# Shaping a nanobody against a HicA family toxin

The surface this nanobody covers is mostly β-sheet, with a short loop between strands. It belongs to a HicA family addiction module toxin from the Terrabacteria group, and it mixes hydrophobic side chains, charged groups and exposed backbone.

Target sequence: MRLAKAARVLAALERDGWIEVRRRGSHRILVKADVQRVFAYHDTVDLGRSKLVRVAKDFGYSLAELRRMV

Starting nanobody: DVQLVESGGGLVQPGGSLRLSCAASGRSVSTFAVGWFRQAPGKAREFVVAIDPSGSIADAVSLEGRFTISRDNAKNTVYLQINSLRPEDTAVYYCASLDLSLFSLKPPGPGRVYWGQGTLVTVSS

Structure prediction before any mutation:
Amino acid sequence: MRLAKAARVLAALERDGWIEVRRRGSHRILVKADVQRVFAYHDTVDLGRSKLVRVAKDFGYSLAELRRMV
Amino acid sequence: DVQLVESGGGLVQPGGSLRLSCAASGRSVSTFAVGWFRQAPGKAREFVVAIDPSGSIADAVSLEGRFTISRDNAKNTVYLQINSLRPEDTAVYYCASLDLSLFSLKPPGPGRVYWGQGTLVTVSS
Repeated sequence: MRLAKAARVLAALERDGWIEVRRRGSHRILVKADVQRVFAYHDTVDLGRSKLVRVAKDFGYSLAELRRMV
Repeated sequence: DVQLVESGGGLVQPGGSLRLSCAASGRSVSTFAVGWFRQAPGKAREFVVAIDPSGSIADAVSLEGRFTISRDNAKNTVYLQINSLRPEDTAVYYCASLDLSLFSLKPPGPGRVYWGQGTLVTVSS
């Protein structure tokens, strides 16, 4: 899989327990356990490998883990 | 470091109202955002409402505005007013410290969240 819709990535994060507490434009603040992170992509954006790597790093996953979740 | 303690939970009838308190220590509630979350038995924890240092408020879209948050800096306490209570509102309610500004144009960075122990709200007919 080369591209993933940002909306599908966000839904995967939410299924894994991330809770959206605020949205401002393309920025969403998500909380899980004792950590807070930012998801900064509009729903319609296609995320390639480099952006998926960044999301995985920001949210504490390996790329492989994140791809399995989407 | 901040510590948060919720209080005010109890048994209420449908259609009633209840005010929960989130008392903070270690930091002034004027310097960080406070959010209310809830967790019904067997369900995932969900966001309810938050207030930031500027007084800006963010509500969860799914909760239809029945939840009102306010802050009293002199008492270092944040309140959650819950109106028109329904049996579906039965949950443990938690307050949490959040590192965000709802008003700022700067994107917030990663942050640490501190949780209270929770207070139980039971809505029964």

Every structure and change in binding here is computed rather than measured. Numbering runs sequentially along each chain, not by an antibody scheme, and residues are the nanobody's unless marked as the target's.

At the start, framework residues Phe37, Arg45 and Phe47 cover the patch formed by target Ile19 and Val21, while CDR3 supplies most other contacts. Each round makes its swaps on the baseline, the best design so far.

## Round 1

Problem: Which way does affinity move with L98D and G109T, both in CDR3?

Solution: Sharply downward, by prediction, so the baseline stays. Leu98 lightly brushes target Val21, Val31 and Gln36, while Gly109 grazes target Gln36 and Val38. The variant cannot be placed reliably, so its contacts are unknown. A charge beside the valines may be costly, or threonine may restrict a backbone that glycine leaves flexible.

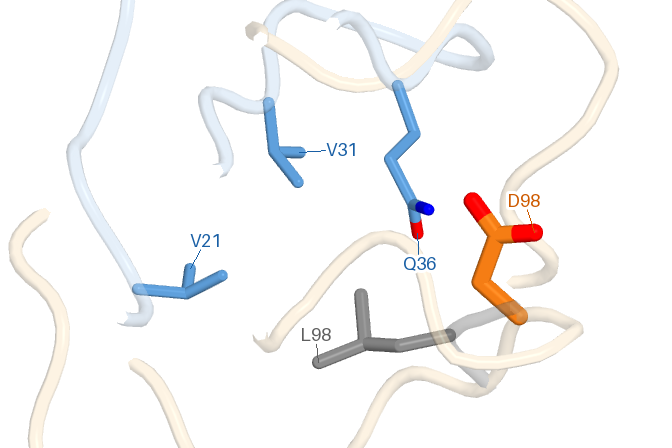
L98D overlaid on the baseline pose, with the old side chain gray, the new one orange, and target Val21, Val31 and Gln36 blue. Only one of the repeated predictions is pictured each time, with dashes for its possible hydrogen bonds; only those that persist from model to model count as bonds in the text.

## Round 2

Problem: Would you keep or drop the variant with A58S in CDR2 and S101D in CDR3?

Solution: Keep it; predicted binding improves, and both swaps enter the baseline. Ala58 hardly reaches target Val21, whereas Ser58 hydrogen-bonds to its backbone, adding a hydroxyl with little bulk. Ser101 skims target Arg22, and Asp101 holds no lasting contact, though its charge may suit this arginine-rich region. Either swap could supply the gain.

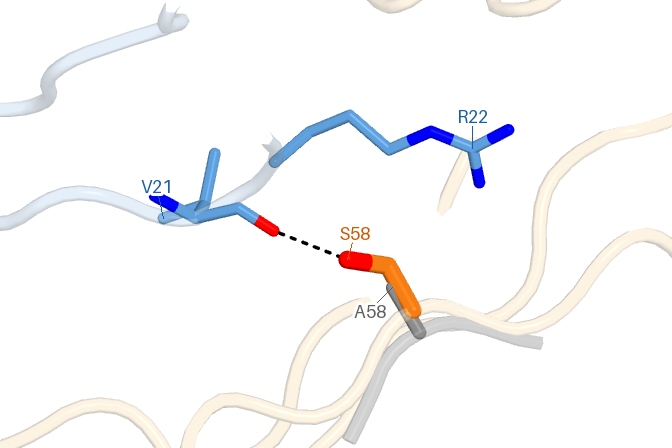
A58S with target Val21 and Arg22.

## Round 3

Problem: How would you rate the CDR3 swaps L100I and L102I?

Solution: Most likely harmful to predicted binding; neither is kept. Leu100 rests against target Ile29, but Ile100 finds no stable partner. Position 102 meets target Arg22 with either side chain. Isoleucine branches closer to the backbone than leucine, which may alter how this stretch of loop sits.

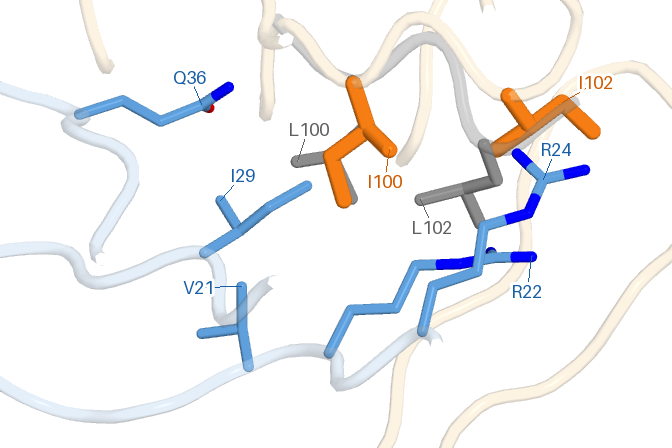
L100I and L102I with target Val21, Arg22, Arg24, Ile29 and Gln36.

## Round 4

Problem: Do D99S and P108L in CDR3 improve binding?

Solution: No, the prediction is roughly neutral, and the baseline stands. Position 99 bonds to target Gln36 through its backbone, which serine does too. Leu108 gives up proline's contact with target Val38, and Leu100 leaves target Ile29. A new hydrogen bond from the Phe103 backbone to target Arg24 may compensate.

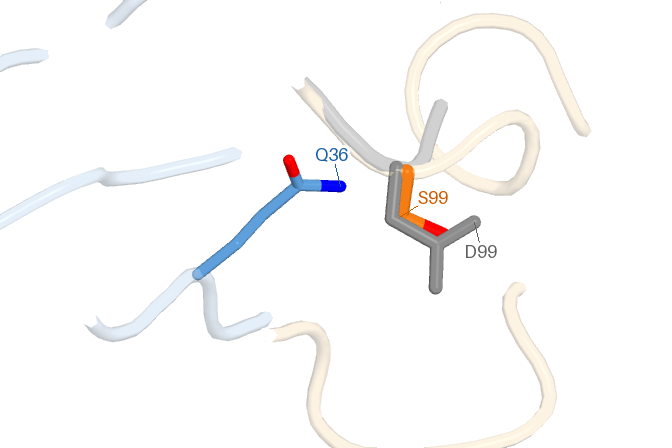
D99S with target Gln36.

## Round 5

Problem: Is binding lower or higher after S58R and L100M?

Solution: Much lower, as computed, so both are discarded. Arg58 still bonds to the backbone of target Val21 and also lies against target Val21 and Arg22. Met100 retains leucine's contact with target Ile29, and Phe37 gains one with target Val31. These contacts do not explain the loss, though a positive charge near target Arg22 might contribute.

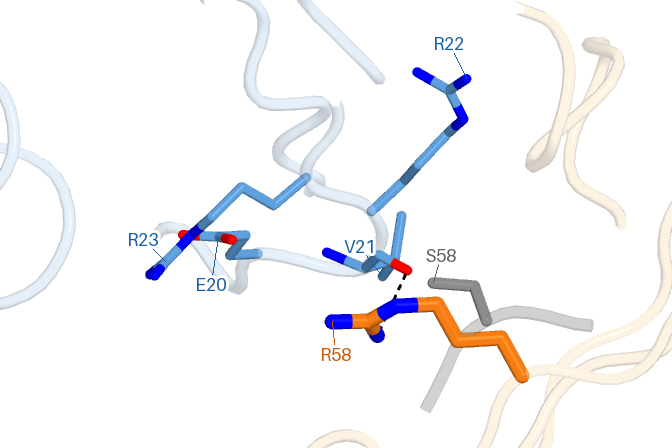
S58R with target Glu20, Val21, Arg22 and Arg23.

## Round 6

Problem: Would L98Q, G109F and R112S, all in CDR3, tighten or loosen the grip?

Solution: Loosen it greatly, in the prediction; the baseline is unchanged. Beforehand, Leu98 sits against target Val21, Gly109 just reaches target Gln36, and Arg112 forms a salt bridge with target Asp34. No dependable pose emerges afterward. Polarity at 98, bulk at 109 or the missing charge at 112 could each contribute.

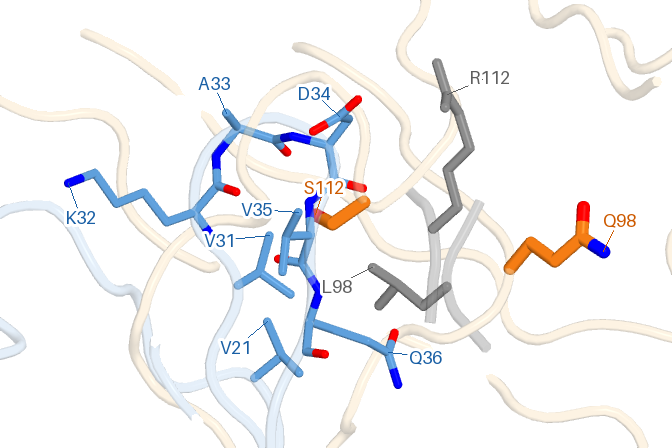
L98Q and R112S overlaid on the baseline pose, with target Val21, Val31, Asp34 and Gln36.

## Round 7

Problem: In which direction does affinity move with D99H and P108L?

Solution: Predicted affinity moves downward, and the pair is dropped. His99 preserves the backbone bond to target Gln36. Leu108 only skims target Gln36 and Val38, where proline nestles against the latter, and Val113 loses target Val35. This variant differs from round 4's only at 99, so histidine appears less suitable than serine in this setting.

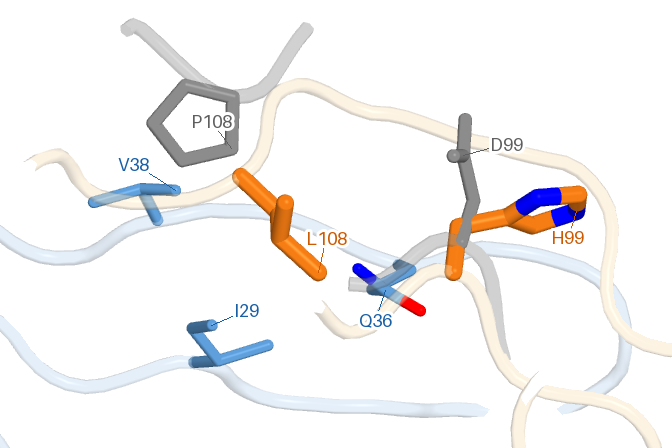
D99H and P108L with target Ile29, Gln36 and Val38.

## Round 8

Problem: Would you keep or drop L98F with P108D?

Solution: Keep it; modelled binding improves, making this the baseline. Phe98, hydrophobic like leucine, stays against target Val21. Asp108 loses proline's hold on target Val38 and has no consistent partner. Elsewhere, Ser56 and the Leu100 backbone gain hydrogen bonds to target Arg22, Leu102 settles against target Arg24, and Leu100 leaves target Ile29. This rearrangement may underlie the gain, which cannot be assigned to either swap alone.

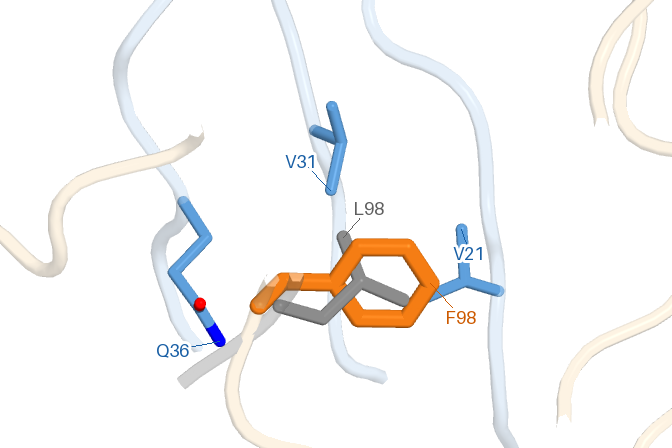
L98F with target Val21, Val31 and Gln36.

## Round 9

Problem: How do D99L, L100Y and V113K rate as changes to CDR3?

Solution: Most likely very harmful to predicted binding; none is retained. In the baseline, the Asp99 backbone bonds to target Gln36, and Leu100 engages target Val21 and Arg22. Val113 fits among target Val31, Asp34, Val35 and Gln36, pairing backbones with that aspartate. The variant's placement is uncertain. Long, charged lysine may fit valine's site poorly, but the other swaps could also matter.

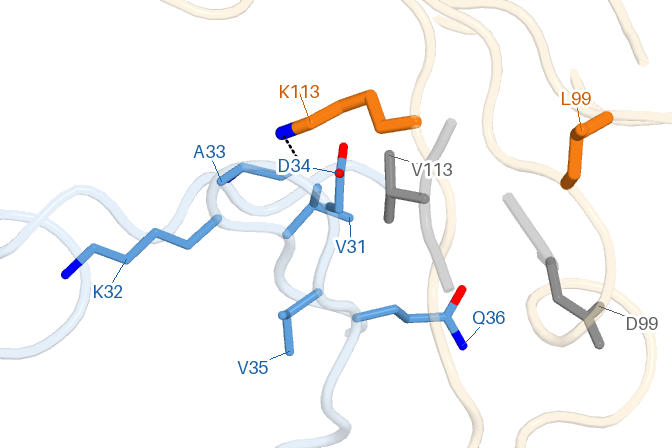
V113K and D99L with the target stretch from Val31 to Gln36.

## Round 10

Problem: Does combining L102I and K106L in CDR3 improve binding?

Solution: No, computed binding is about the same, so the baseline holds. Leu102 lies against target Arg24, His27, Ile29 and Val38, and Ile102 keeps all but the last. Lys106 has no regular partner, whereas Leu106 reaches target His27 and Val38. The packing seems redistributed without net benefit.

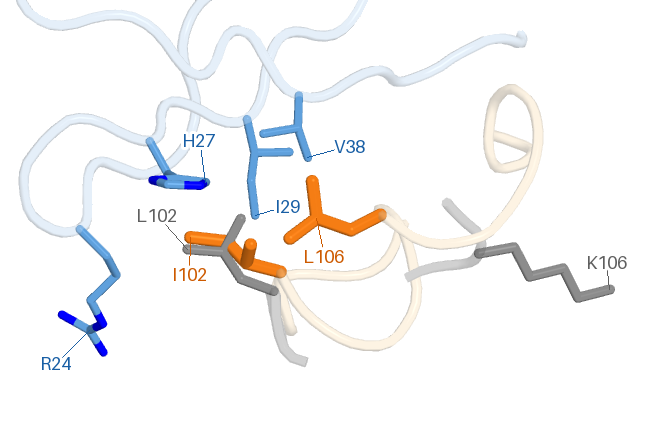
L102I and K106L with target Arg24, His27, Ile29 and Val38.

## Round 11

Problem: Is binding lower or higher after S58Y, D99S and V113N?

Solution: Far lower, by prediction, and all are set aside. Tyr58 leans on target Arg22 but lacks serine's bond to the target Val21 backbone. Asp52 and Ser56 lose their links to that arginine, perhaps crowded by the ring. Ser99 keeps the backbone bond to target Gln36.

Asn113 still pairs backbones with target Asp34 and adds a bond to the target Val35 backbone, but no longer packs against target Val31 or Gln36. Gly111 also loses its backbone pairing with target Gln36. Either disturbed region could account for the drop.

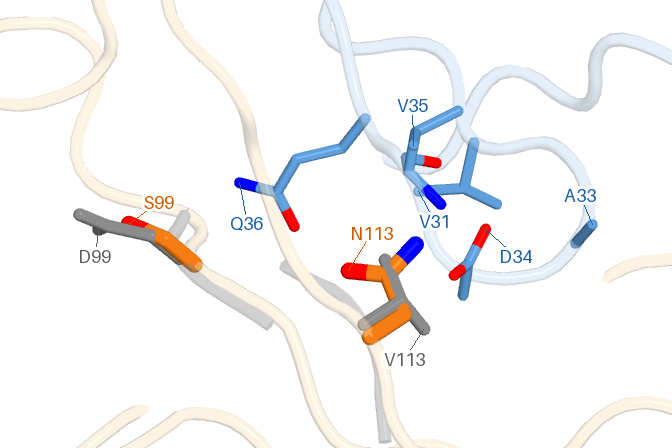
V113N and D99S with target Val31, Asp34, Val35 and Gln36.

## Round 12

Problem: Would L102I and V113E tighten or loosen the hold on the target?

Solution: The modelled hold loosens greatly, so the baseline remains. Leu102 packs around target His27 and Ile29, and Val113 beside target Val31 and Asp34; the variant has no trustworthy pose to compare. Since L102I is tolerated in round 10, suspicion falls on glutamate, which would bring negative charge into a partly hydrophobic site beside an aspartate.

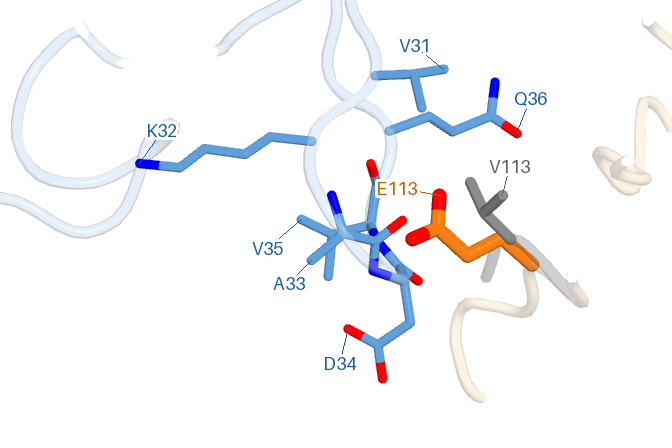
V113E overlaid on the baseline pose, with target Val31 through Gln36.

## Round 13

Problem: Where does affinity go with the CDR3 swaps P110Q and V113G?

Solution: Steeply downward, as computed; neither carries forward. Pro110 only grazes target Arg37, while Val113 is well seated between target Val31 and Gln36. The new contacts cannot be read with confidence. Glycine removes valine's packing surface, and both swaps may make the loop floppier.

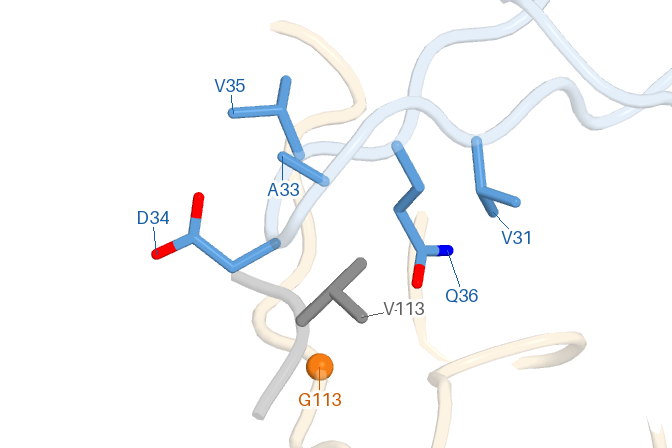
V113G with target Val31, Asp34, Val35 and Gln36.

## Round 14

Problem: Would you keep or drop S56E in CDR2 with G111Y in CDR3?

Solution: Either way; predicted binding hardly shifts, and the baseline stays. Position 56 trades a hydrogen bond to target Arg22 for a salt bridge with target Arg24. Tyr111 maintains glycine's backbone pairing with target Gln36 and adds packing against it. Attractive-looking contacts need not yield a net gain.

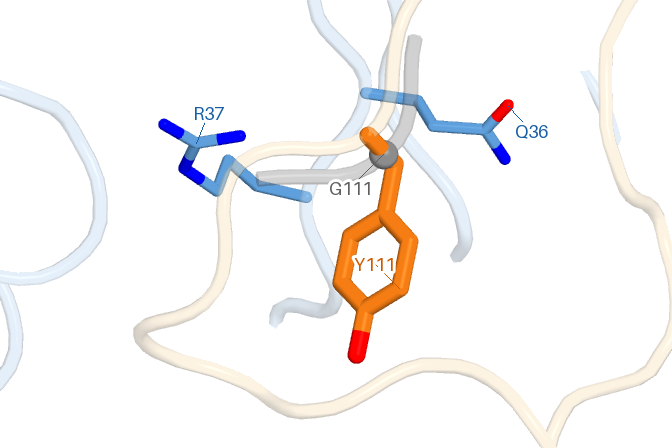
G111Y with target Gln36 and Arg37.

## Round 15

Problem: How would you rate S58R together with the CDR3 swap L105H?

Solution: Most likely very harmful to modelled binding, so both are dropped. Arg58 touches target Val21 without serine's hydrogen bond. Leu105 lies across target Ile29, Gln36 and Val38, whereas the more polar His105 makes no persistent contact. Ser56, Leu100 and Leu102 also lose contacts with target Arg22, Val21 and Arg24, respectively. Alongside rounds 5 and 11, this suggests that large residues suit position 58 poorly.

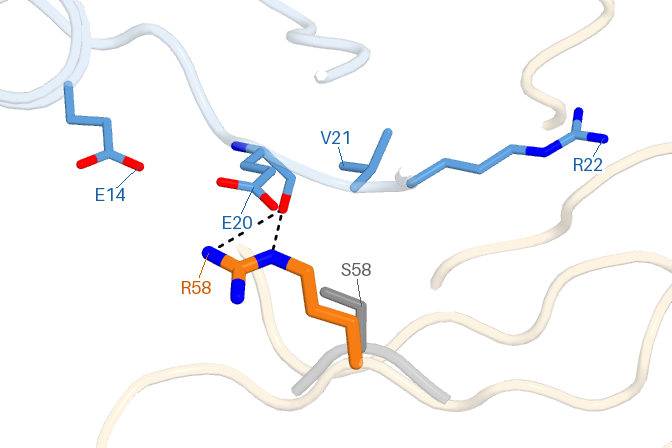
S58R, with the baseline overlaid on the variant's pose, beside target Glu14, Glu20, Val21 and Arg22.

## Round 16

Problem: Do L102Q and R112Q improve binding?

Solution: No, they are predicted to be roughly neutral and are not adopted. Gln102 retains leucine's packing against target His27 and Ile29 but loses target Arg24 and Val38. Arg112 only brushes target Asp34 and Gln36 in this baseline, while Gln112 hydrogen-bonds to that aspartate's side chain and backbone. The loss and gain may cancel.

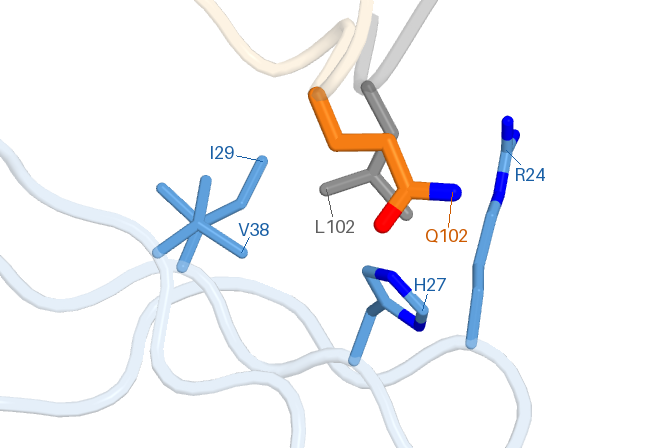
L102Q with target Arg24, His27, Ile29 and Val38.

## Round 17

Problem: Is binding lower or higher after D52Q in CDR2, with F98Y and G111T in CDR3?

Solution: Much lower, in the prediction, leaving the baseline in place. Asp52 forms a salt bridge with target Arg22, which neutral Gln52 scarcely touches. Tyr98 still meets target Val21, and Thr111 still pairs backbones with target Gln36. However, Ser56 loses its bond to target Arg22, and the Ser58 bond and Leu100 packing at target Val21 disappear. The salt bridge may organize this region, though it is not tested alone.

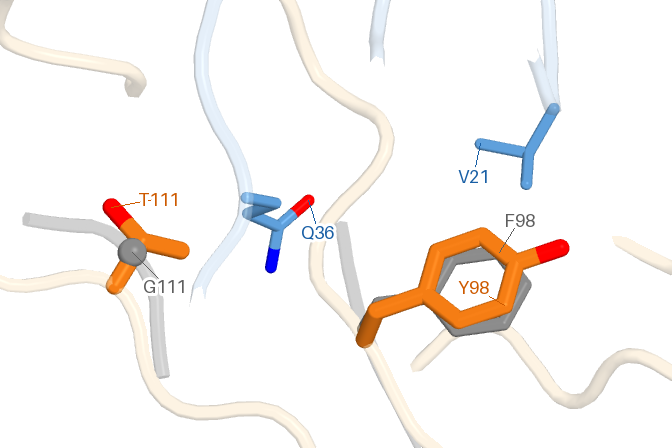
G111T and F98Y with target Val21 and Gln36.

## Round 18

Problem: Would S56R, F98L and L102I tighten or loosen the grip?

Solution: Tighten it, by prediction, and all three join the baseline. Leu98 meets target Val21 as phenylalanine does. Ile102 keeps target Arg24, His27 and Ile29 but releases target Val38. Arg56 gives up serine's bond to target Arg22 and sits near target Arg24, where like charges would ordinarily repel. The contacts leave this improvement unexplained.

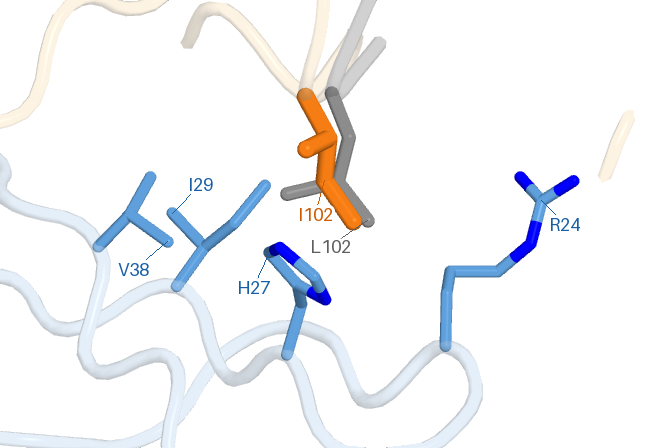
L102I with target Arg24, His27, Ile29 and Val38.

## The resulting design

The best design overall comes from round 18 and is predicted to bind far better than the start. It carries S56R, A58S, S101D, L102I and P108D, with position 98 back to leucine. In its confidently modelled interface, Asp108 forms a salt bridge with Arg54 on a target helix, a contact not seen when that swap first appears.

Final sequence: DVQLVESGGGLVQPGGSLRLSCAASGRSVSTFAVGWFRQAPGKAREFVVAIDPSGRISDAVSLEGRFTISRDNAKNTVYLQINSLRPEDTAVYYCASLDLDIFSLKPDGPGRVYWGQGTLVTVSS

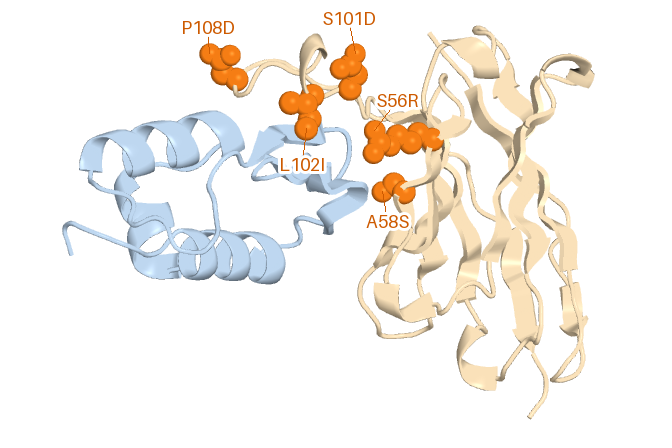
The whole final complex, with the target pale blue, the nanobody pale orange, and side chains that differ from the start as orange spheres.

## What this target wants from a binder

The predictions favor hydrophobic cover over the target's strands. Phe37, Phe47, Leu98 and Leu100 gather around target Val21, while Ile102 and Leu105 cover target Ile29. Leucine and phenylalanine both serve at 98, as do leucine and isoleucine at 102. Compact, nonpolar valine is favored at 113: every variant replacing it fares far worse, although always with other swaps present.

Among polar contacts, the predictions favor aspartate at 52 facing target Arg22, a small hydrogen-bonding serine at 58, and possibly aspartate at 108. Positions 99 and 111 hold target Gln36 through their backbones and accept some side-chain changes, without evident benefit.

They argue against bulky residues at 58, polar or charged ones at 98, histidine at 99, and charged, polar or absent side chains at 113. Variants replacing Leu100 or Leu105 also fare worse. Because the swaps come in groups, these preferences remain inferences, and any new contact should be weighed against what shifts elsewhere in the interface.